# Designing an antibody Fv against a winged helix domain

A site rich in lysine poses a double problem. Each lysine ends in a positive charge that is costly to remove from water, yet reaches it through a greasy stalk. Here such side chains lay among hydrophobic ones on the helices and strands of an ArnR1-like winged helix-turn-helix domain-containing protein from Parvarchaeum.

Target: MGFADSKKSINKLFLRDKPFLLLRTINESTQPVYATLLSKKIDCSYAYIVKLIKIMNKMDLIDFEVRDRKKIINLTQKGKKIFKILYELEH

Starting Fv: VH: QVQLLESGAVLARPGTSVKISCKASGFTFTKDFFHWVKQRPGQGLEWIGGNSVNNGAAMYDPKFQGRVTITADTSTSTVFMELSSLRSEDTAVYYCARETPNGIDYWGQGTLVTVSS VL: DIQMTQSPSSLSASVGDRVTITCKASQDIYNLLSWYQQKPEKAPKSLIYYAKNLADGVPSRFSGSGSGTDYTLTISSLQPEDFATYYCLQEDDNLYTFGGGTKVEIK

Here is the predicted structure of the unmutated complex.
Amino acid sequence: MGFADSKKSINKLFLRDKPFLLLRTINESTQPVYATLLSKKIDCSYAYIVKLIKIMNKMDLIDFEVRDRKKIINLTQKGKKIFKILYELEH
Amino acid sequence: QVQLLESGAVLARPGTSVKISCKASGFTFTKDFFHWVKQRPGQGLEWIGGNSVNNGAAMYDPKFQGRVTITADTSTSTVFMELSSLRSEDTAVYYCARETPNGIDYWGQGTLVTVSS
Amino acid sequence: DIQMTQSPSSLSASVGDRVTITCKASQDIYNLLSWYQQKPEKAPKSLIYYAKNLADGVPSRFSGSGSGTDYTLTISSLQPEDFATYYCLQEDDNLYTFGGGTKVEIK
């Protein structure tokens, strides 16, 4: 499987805490998640949030749903799996 | 090498539809976001819309909403744009382009669509 | 919807001149702005992303600056190969808007 190649990219991404916080915020949200919500909840620039969303989408950790000309951000099954793994390492 | 190859030029009559294609090679297609950009002769660039090829989520500029449909076929690594109810002002070059985390990059060569009465 | 006002629409300059091109957004776009170069009969080429970051392979004479609603592309010493039309593009994660373009002609 491509886990070894994905592992290199995922490991590098999650050396920083903001990517984990992004996954956690999406996972824990009870309302539709927009980039503005993520920027508000995570202490970093809006431009960085937008870039991080693109990276995670390319890695198949998130995908989009379009509603009223806005992107709603959801975890993929891979994103949920990676989040659970990272969460367990913390605990 | 990333390449985007668009379909050939089209001559169309007003009121008809055109569907142009953008075939991607040199990278994994399934997780990309693609855009379509219009440029009338001698004029500027105009964003039409884009889609996530993963699940087909698409967004359109309101000026094109209702007349444009952007789709993808992952089995052929091809993105499509269909424009209906063609008018003379739809005469333009249509570019497909791939989005990276650093914005829109990797452009097709453009497809000329000519709409004549 | 966000409107982008790019100025000037055209300019003529000599090799070696410092050239500035501006884009003004109708609202804050949070540095989500890119700059593109387009030569006749060619597809656009990325120059600057996220307001100020140079794309790979772009000469250092190109720079981007600005914040909020006001953004600037600067060419510090214009070269013959810089004859082109330049466009800004805003991306608010939802919709994308190009500026009207600036045609740079070399005397």

All structures and binding effects here were computed, not measured. Binder residues carry HC (heavy chain) or LC (light chain), numbered sequentially along each chain; unprefixed residues are the target's. The template was the best design at each stage.

## The heavy-chain loops

Trial 1 made HC Phe33→Trp and LC Leu95→Ser. The predicted effect on affinity was beneficial. In CDR-H1, the larger indole kept the packing on Lys71 and reached Phe64, plausibly covering more nonpolar surface. LC Leu95 had only grazed Arg69, and serine made no lasting contact. Although HC Asn102 lost its hydrogen bond to Lys51, the pair entered the template.

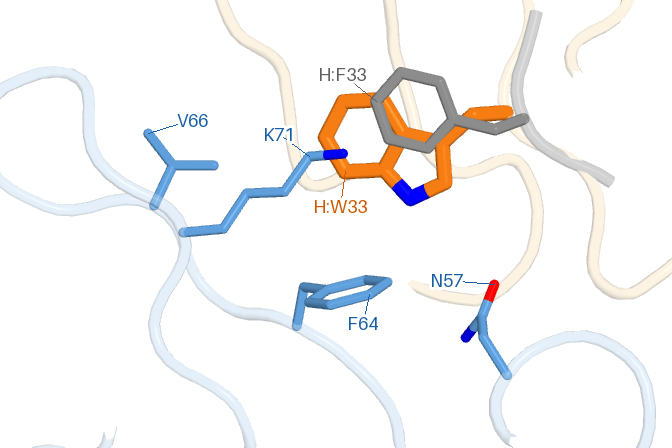
HC Phe33→Trp near Phe64 and Lys71, with the old side chain gray, the new one orange and target residues blue. Only one of the repeated predictions is pictured each time, with dashes for its possible hydrogen bonds; the text goes by what most predictions agree on, which may be fewer bonds.

The short version for trial 2, HC Arg98→Ile with HC Pro101→Leu, was likely no change in binding. Isoleucine removed a positive charge near Lys58 but contacted nothing steadily. Leucine kept the proline's packing on Lys54 and Ile55 but not Lys58, while HC Lys31 gained Asn57. Gains and losses may have cancelled, and the template stayed.

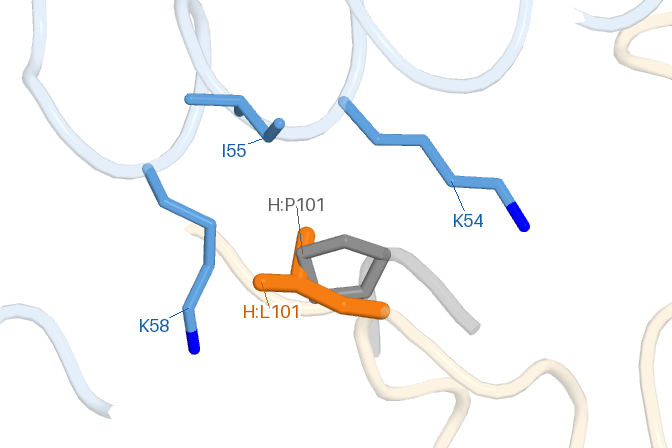
HC Pro101→Leu beside Lys54, Ile55 and Lys58.

Binding-wise, the trial 3 variant, HC Ala57→Asp with HC Arg98→Tyr, was predicted to be severely impaired. It could not be placed reliably on the target. The CDR-H2 alanine had skimmed Phe64, Glu65 and Val66, an unpromising neighborhood for a carboxylate, though the tyrosine could also have been responsible.

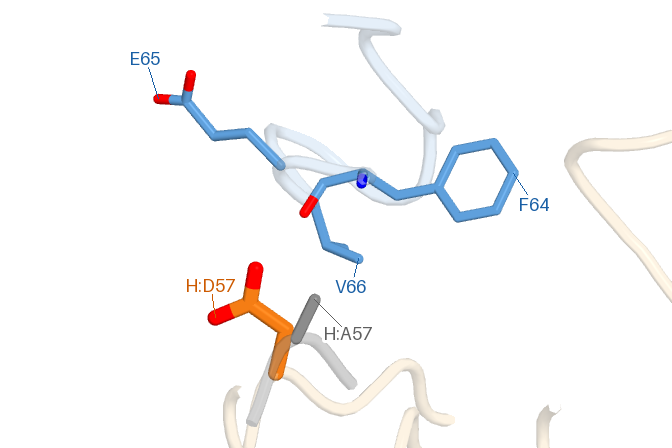
HC Ala57→Asp beside Phe64, Glu65 and Val66.

## Lys54 and the strands

After HC Glu99→Thr and LC Asn94→Glu in trial 4, predicted affinity fell sharply relative to the template. No dependable pose emerged. HC Glu99 had formed a salt bridge with Lys54, which threonine could not reproduce. LC Asn94, in CDR-L3, had rested on Lys70 and hydrogen-bonded to the Lys71 backbone, a fit that a longer, charged side chain may have spoiled.

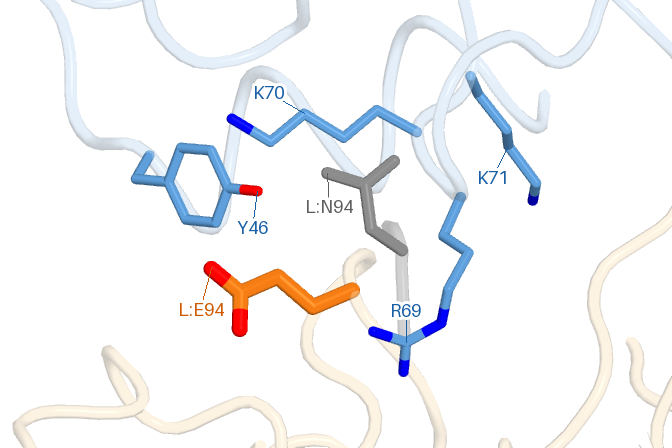
LC Asn94→Glu, overlaid on the template's pose, near Arg69, Lys70 and Lys71.

For trial 5, HC Met59→Tyr, LC Tyr30→Val and LC Asn94→Trp, the computed call was much worse. The binding geometry became uncertain. Flexible HC Met59 had lain across Val66, Arg69 and Lys71, and LC Tyr30 against Tyr46. Adding rigid rings along the strands while removing one at Tyr46 may have disturbed both patches.

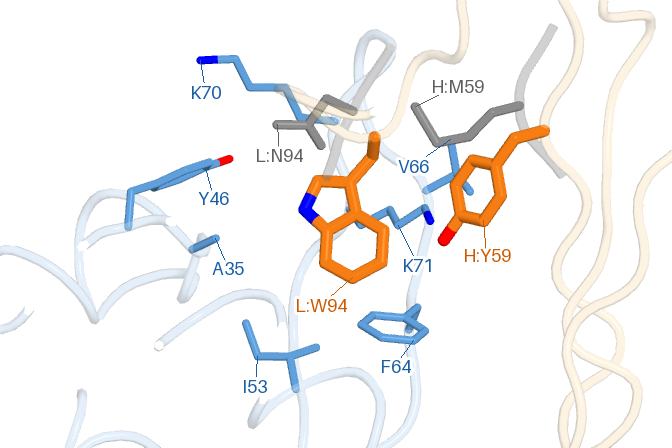
LC Asn94→Trp and HC Met59→Tyr with Phe64, Val66, Lys70 and Lys71.

Trial 6 combined HC Trp33→Arg and HC Glu99→Gln. The expected effect on affinity was strongly detrimental, again without a trustworthy pose. Arginine put a positive charge where the indole had covered Phe64 and Lys71, and glutamine removed a countercharge for Lys54. Either could have sufficed.

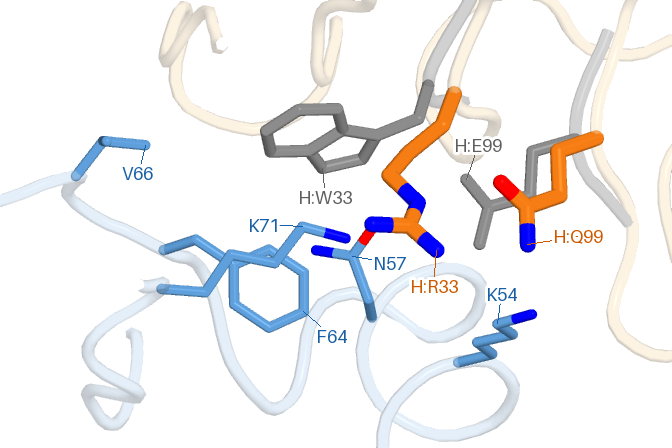
HC Trp33→Arg and HC Glu99→Gln, overlaid on the template's pose, near Lys54, Phe64 and Lys71.

## The helix bearing Lys51 and Lys58

The short version for trial 7, HC Lys31→Arg with HC Asn102→Asp, was likely better binding. Arginine retained the packing on Lys58 and Asp60 and the salt bridge to Asp60. Its broad guanidinium added a salt bridge to Asp63 and hydrogen bonds to the Asn57 and Ile62 backbones. In CDR-H3, aspartate turned a glancing contact with Lys51 into a salt bridge. Both plausibly helped, and both were carried forward.

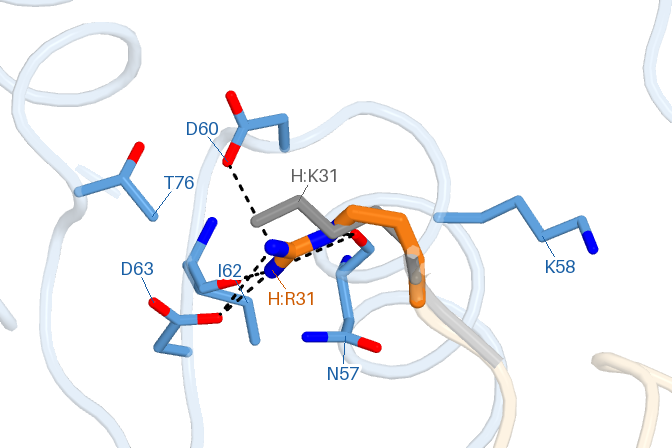
HC Lys31→Arg among Asn57, Lys58, Asp60, Ile62 and Asp63.

Binding-wise, trial 8's HC Asp32→Asn and HC Pro101→Ala variant was modelled as greatly impaired. The salt bridge to Lys58 became a neutral hydrogen bond, and alanine merely brushed Lys51, Lys54 and Ile55, where proline had packed on the latter two. Charge pairing and packing had diminished together.

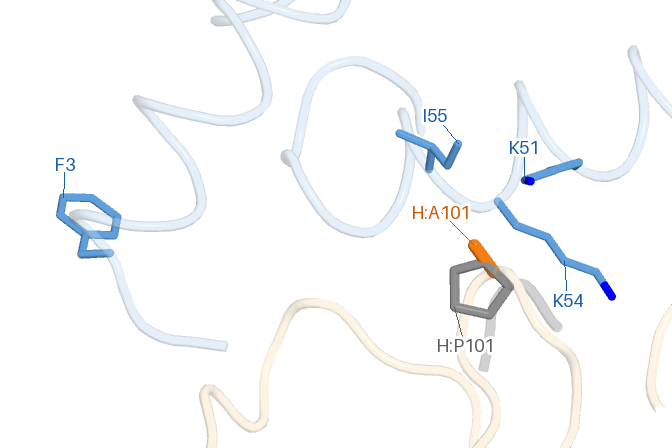
HC Pro101→Ala facing Lys51, Lys54 and Ile55.

## The light-chain loops and CDR-H3

Following LC Tyr30→Trp and LC Asp93→Trp in trial 9, predicted affinity decreased. LC Trp30 still packed on Tyr46. LC Trp93 kept the backbone hydrogen bond to Lys71 and traded Ala35 for Val50, Ile53, Lys54 and Phe64, while LC Tyr96 gained a hydrogen bond to Lys71. However, HC Trp33 shifted from Phe64 to Val66, suggesting that the new ring competed with it.

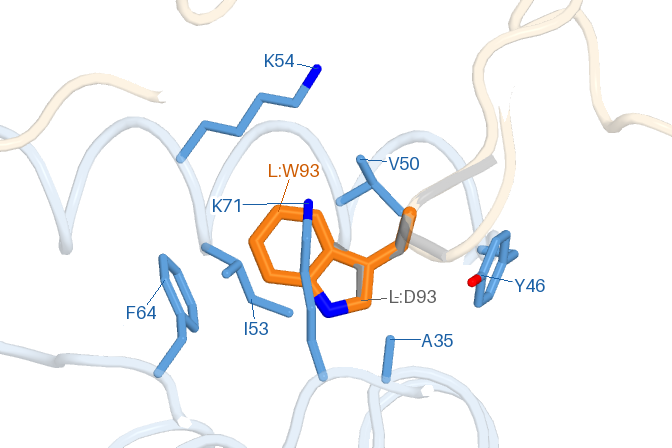
LC Asp93→Trp among Val50, Ile53, Lys54, Phe64 and Lys71.

For trial 10, HC Pro101→Ala with LC Tyr30→His, the computed call was no real difference, so the template stood. Histidine preserved ring packing on Tyr46. Alanine again made only faint contacts, but HC Thr28 and HC Thr30 gained backbone hydrogen bonds to Lys58. This pointed toward HC Asp32→Asn as the trouble in trial 8, unless compensation here masked the alanine's cost.

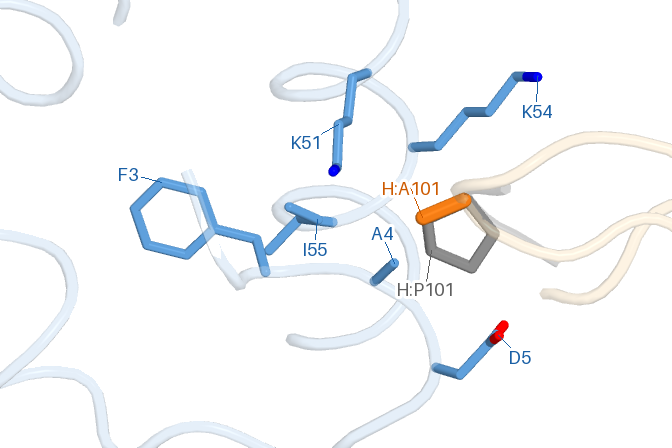
HC Pro101→Ala near Lys51, Lys54 and Ile55.

Trial 11 introduced HC Glu99→Asp, LC Asp93→Ala and LC Tyr96→Glu. The modelled effect on affinity was beneficial. The shorter HC acid kept its salt bridge to Lys54, LC Glu91 regained one to that lysine, and HC Ala57 settled against Phe64. LC Ala93 gave up packing on Ala35 and Lys71 but kept the backbone hydrogen bond. LC Tyr96 had scarcely reached Lys71, and glutamate found no steady partner. A closer overall fit was plausible, and all three joined the template without individual credit.

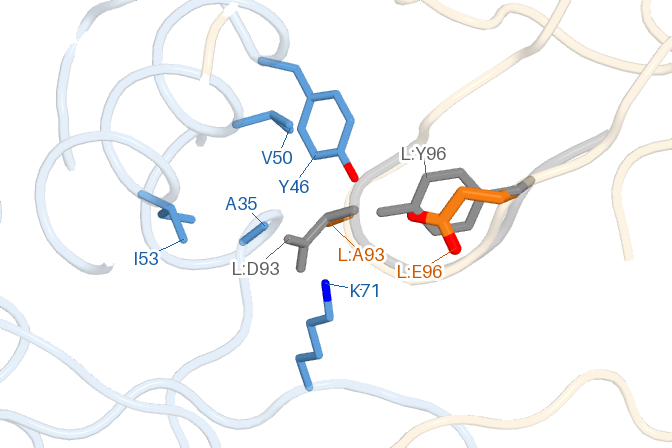
LC Asp93→Ala and LC Tyr96→Glu near Ala35, Val50 and Lys71.

## Contacts across both chains

The short version for trial 12, HC Met59→Ser, HC Pro101→Ile and LC Asn94→Asp, was likely far worse binding. No credible pose was found. Serine probably could not span Val66, Arg69 and Lys71, and branched isoleucine may have reshaped CDR-H3 against Lys54 and Ile55. Aspartate lacked the amide donor that may have served the Lys71 backbone.

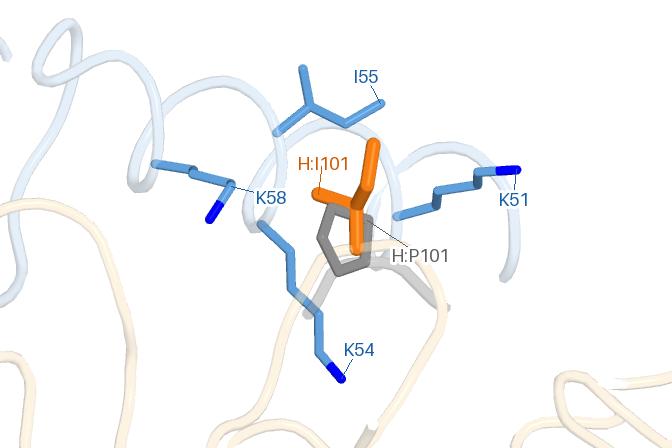
HC Pro101→Ile, overlaid on the template's pose, near Lys54, Ile55 and Lys58.

Binding-wise, trial 13's HC Arg98→Phe and LC Asp92→Gly variant was predicted to be impaired. Phenylalanine removed the like charge near Lys58 but hardly touched it. Glycine surrendered a hydrogen bond and packing with Tyr46. HC Ala57 also left Phe64, and HC Pro101 left Lys54. These losses apparently outweighed the return of HC Arg31's contacts with Asn57, Ile62 and Asp63, which the template had lost.

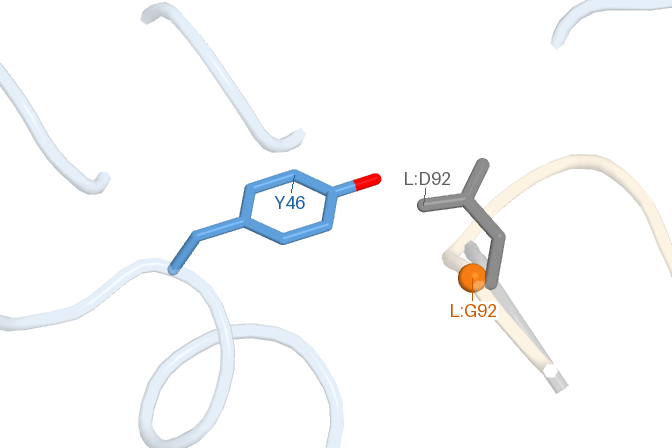
LC Asp92→Gly beside Tyr46.

When trial 14 repeated HC Asp32→Asn and HC Pro101→Ala on the newer template, predicted affinity was roughly maintained, and the pair was not adopted. The Lys58 salt bridge again became a hydrogen bond, but alanine now packed on Ile55. That hardly explained the contrast with trial 8; the pair's cost evidently depended on its background.

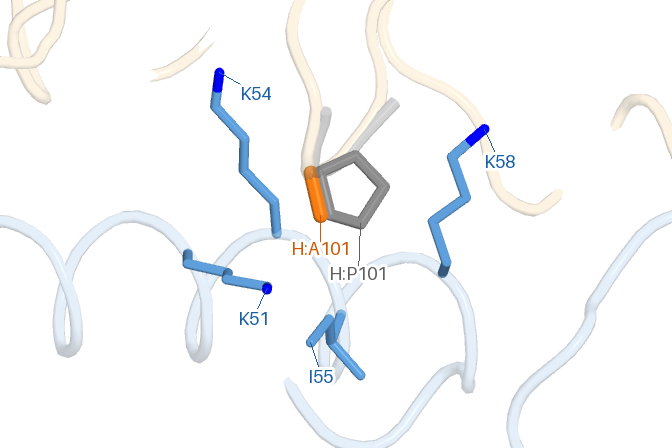
HC Pro101→Ala alongside Lys54, Ile55 and Lys58.

For trial 15, LC Tyr30→Ile with LC Asn94→Arg, the computed call was much worse. Isoleucine still packed on Tyr46, but LC Asp92 lost its hold there. Arginine rested on Lys70, bringing like charges together, and the Lys71 backbone hydrogen bond vanished. HC Met59 also left Arg69, although HC Arg31 recovered its polar contacts. Since acids and tryptophan at LC 94 had also accompanied large losses, asparagine's particular fit seemed a better explanation than charge alone.

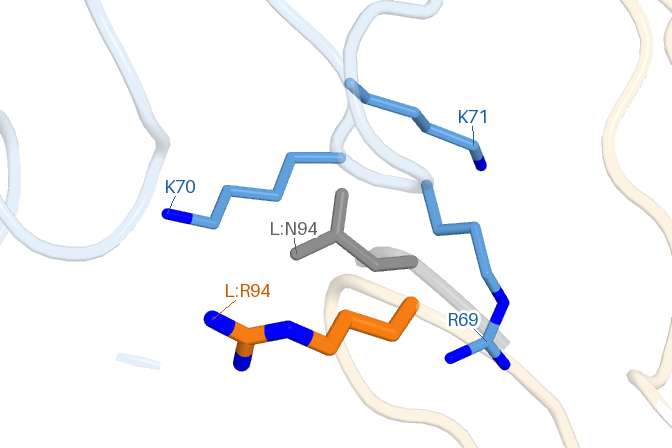
LC Asn94→Arg beside Arg69, Lys70 and Lys71.

## The assembled interface

The best design came from trial 11 and included the mutations of trials 1 and 7. It had a confidently modelled interface and was predicted to bind far better than the starting Fv.

Final Fv: VH: QVQLLESGAVLARPGTSVKISCKASGFTFTRDWFHWVKQRPGQGLEWIGGNSVNNGAAMYDPKFQGRVTITADTSTSTVFMELSSLRSEDTAVYYCARDTPDGIDYWGQGTLVTVSS VL: DIQMTQSPSSLSASVGDRVTITCKASQDIYNLLSWYQQKPEKAPKSLIYYAKNLADGVPSRFSGSGSGTDYTLTISSLQPEDFATYYCLQEDANSETFGGGTKVEIK

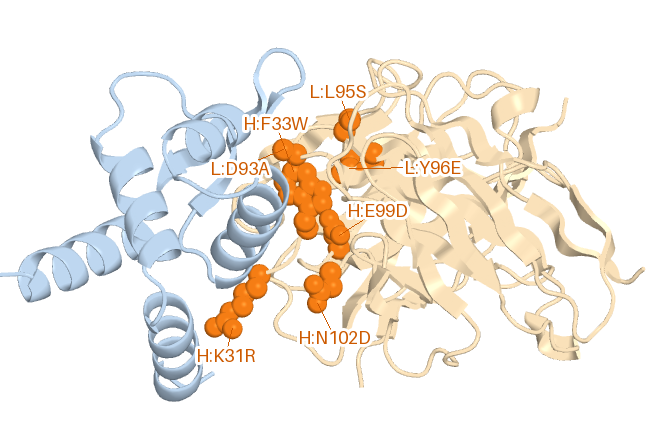
The final complex, with the target pale blue, the binder pale orange and side chains differing from the start as orange spheres.

The predictions favored acids facing the helix lysines: HC Asp102 for Lys51, HC Asp99 and LC Glu91 for Lys54, and, depending on background, HC Asp32 for Lys58. HC Arg31 also packed on Lys58, though its polar contacts came and went. Along the strands, they favored aromatic HC Trp33, flexible HC Met59, small HC Ala57 and LC Ala93, and the amide of LC Asn94. Tyr46 was best served by LC Asp92 and a modest ring at LC 30.

They disfavored neutralizing HC 99, replacing LC Asn94 or HC Met59, and adding aromatic bulk at LC 93 or HC 98. Because mutations always came in groups, each of these preferences remained an inference.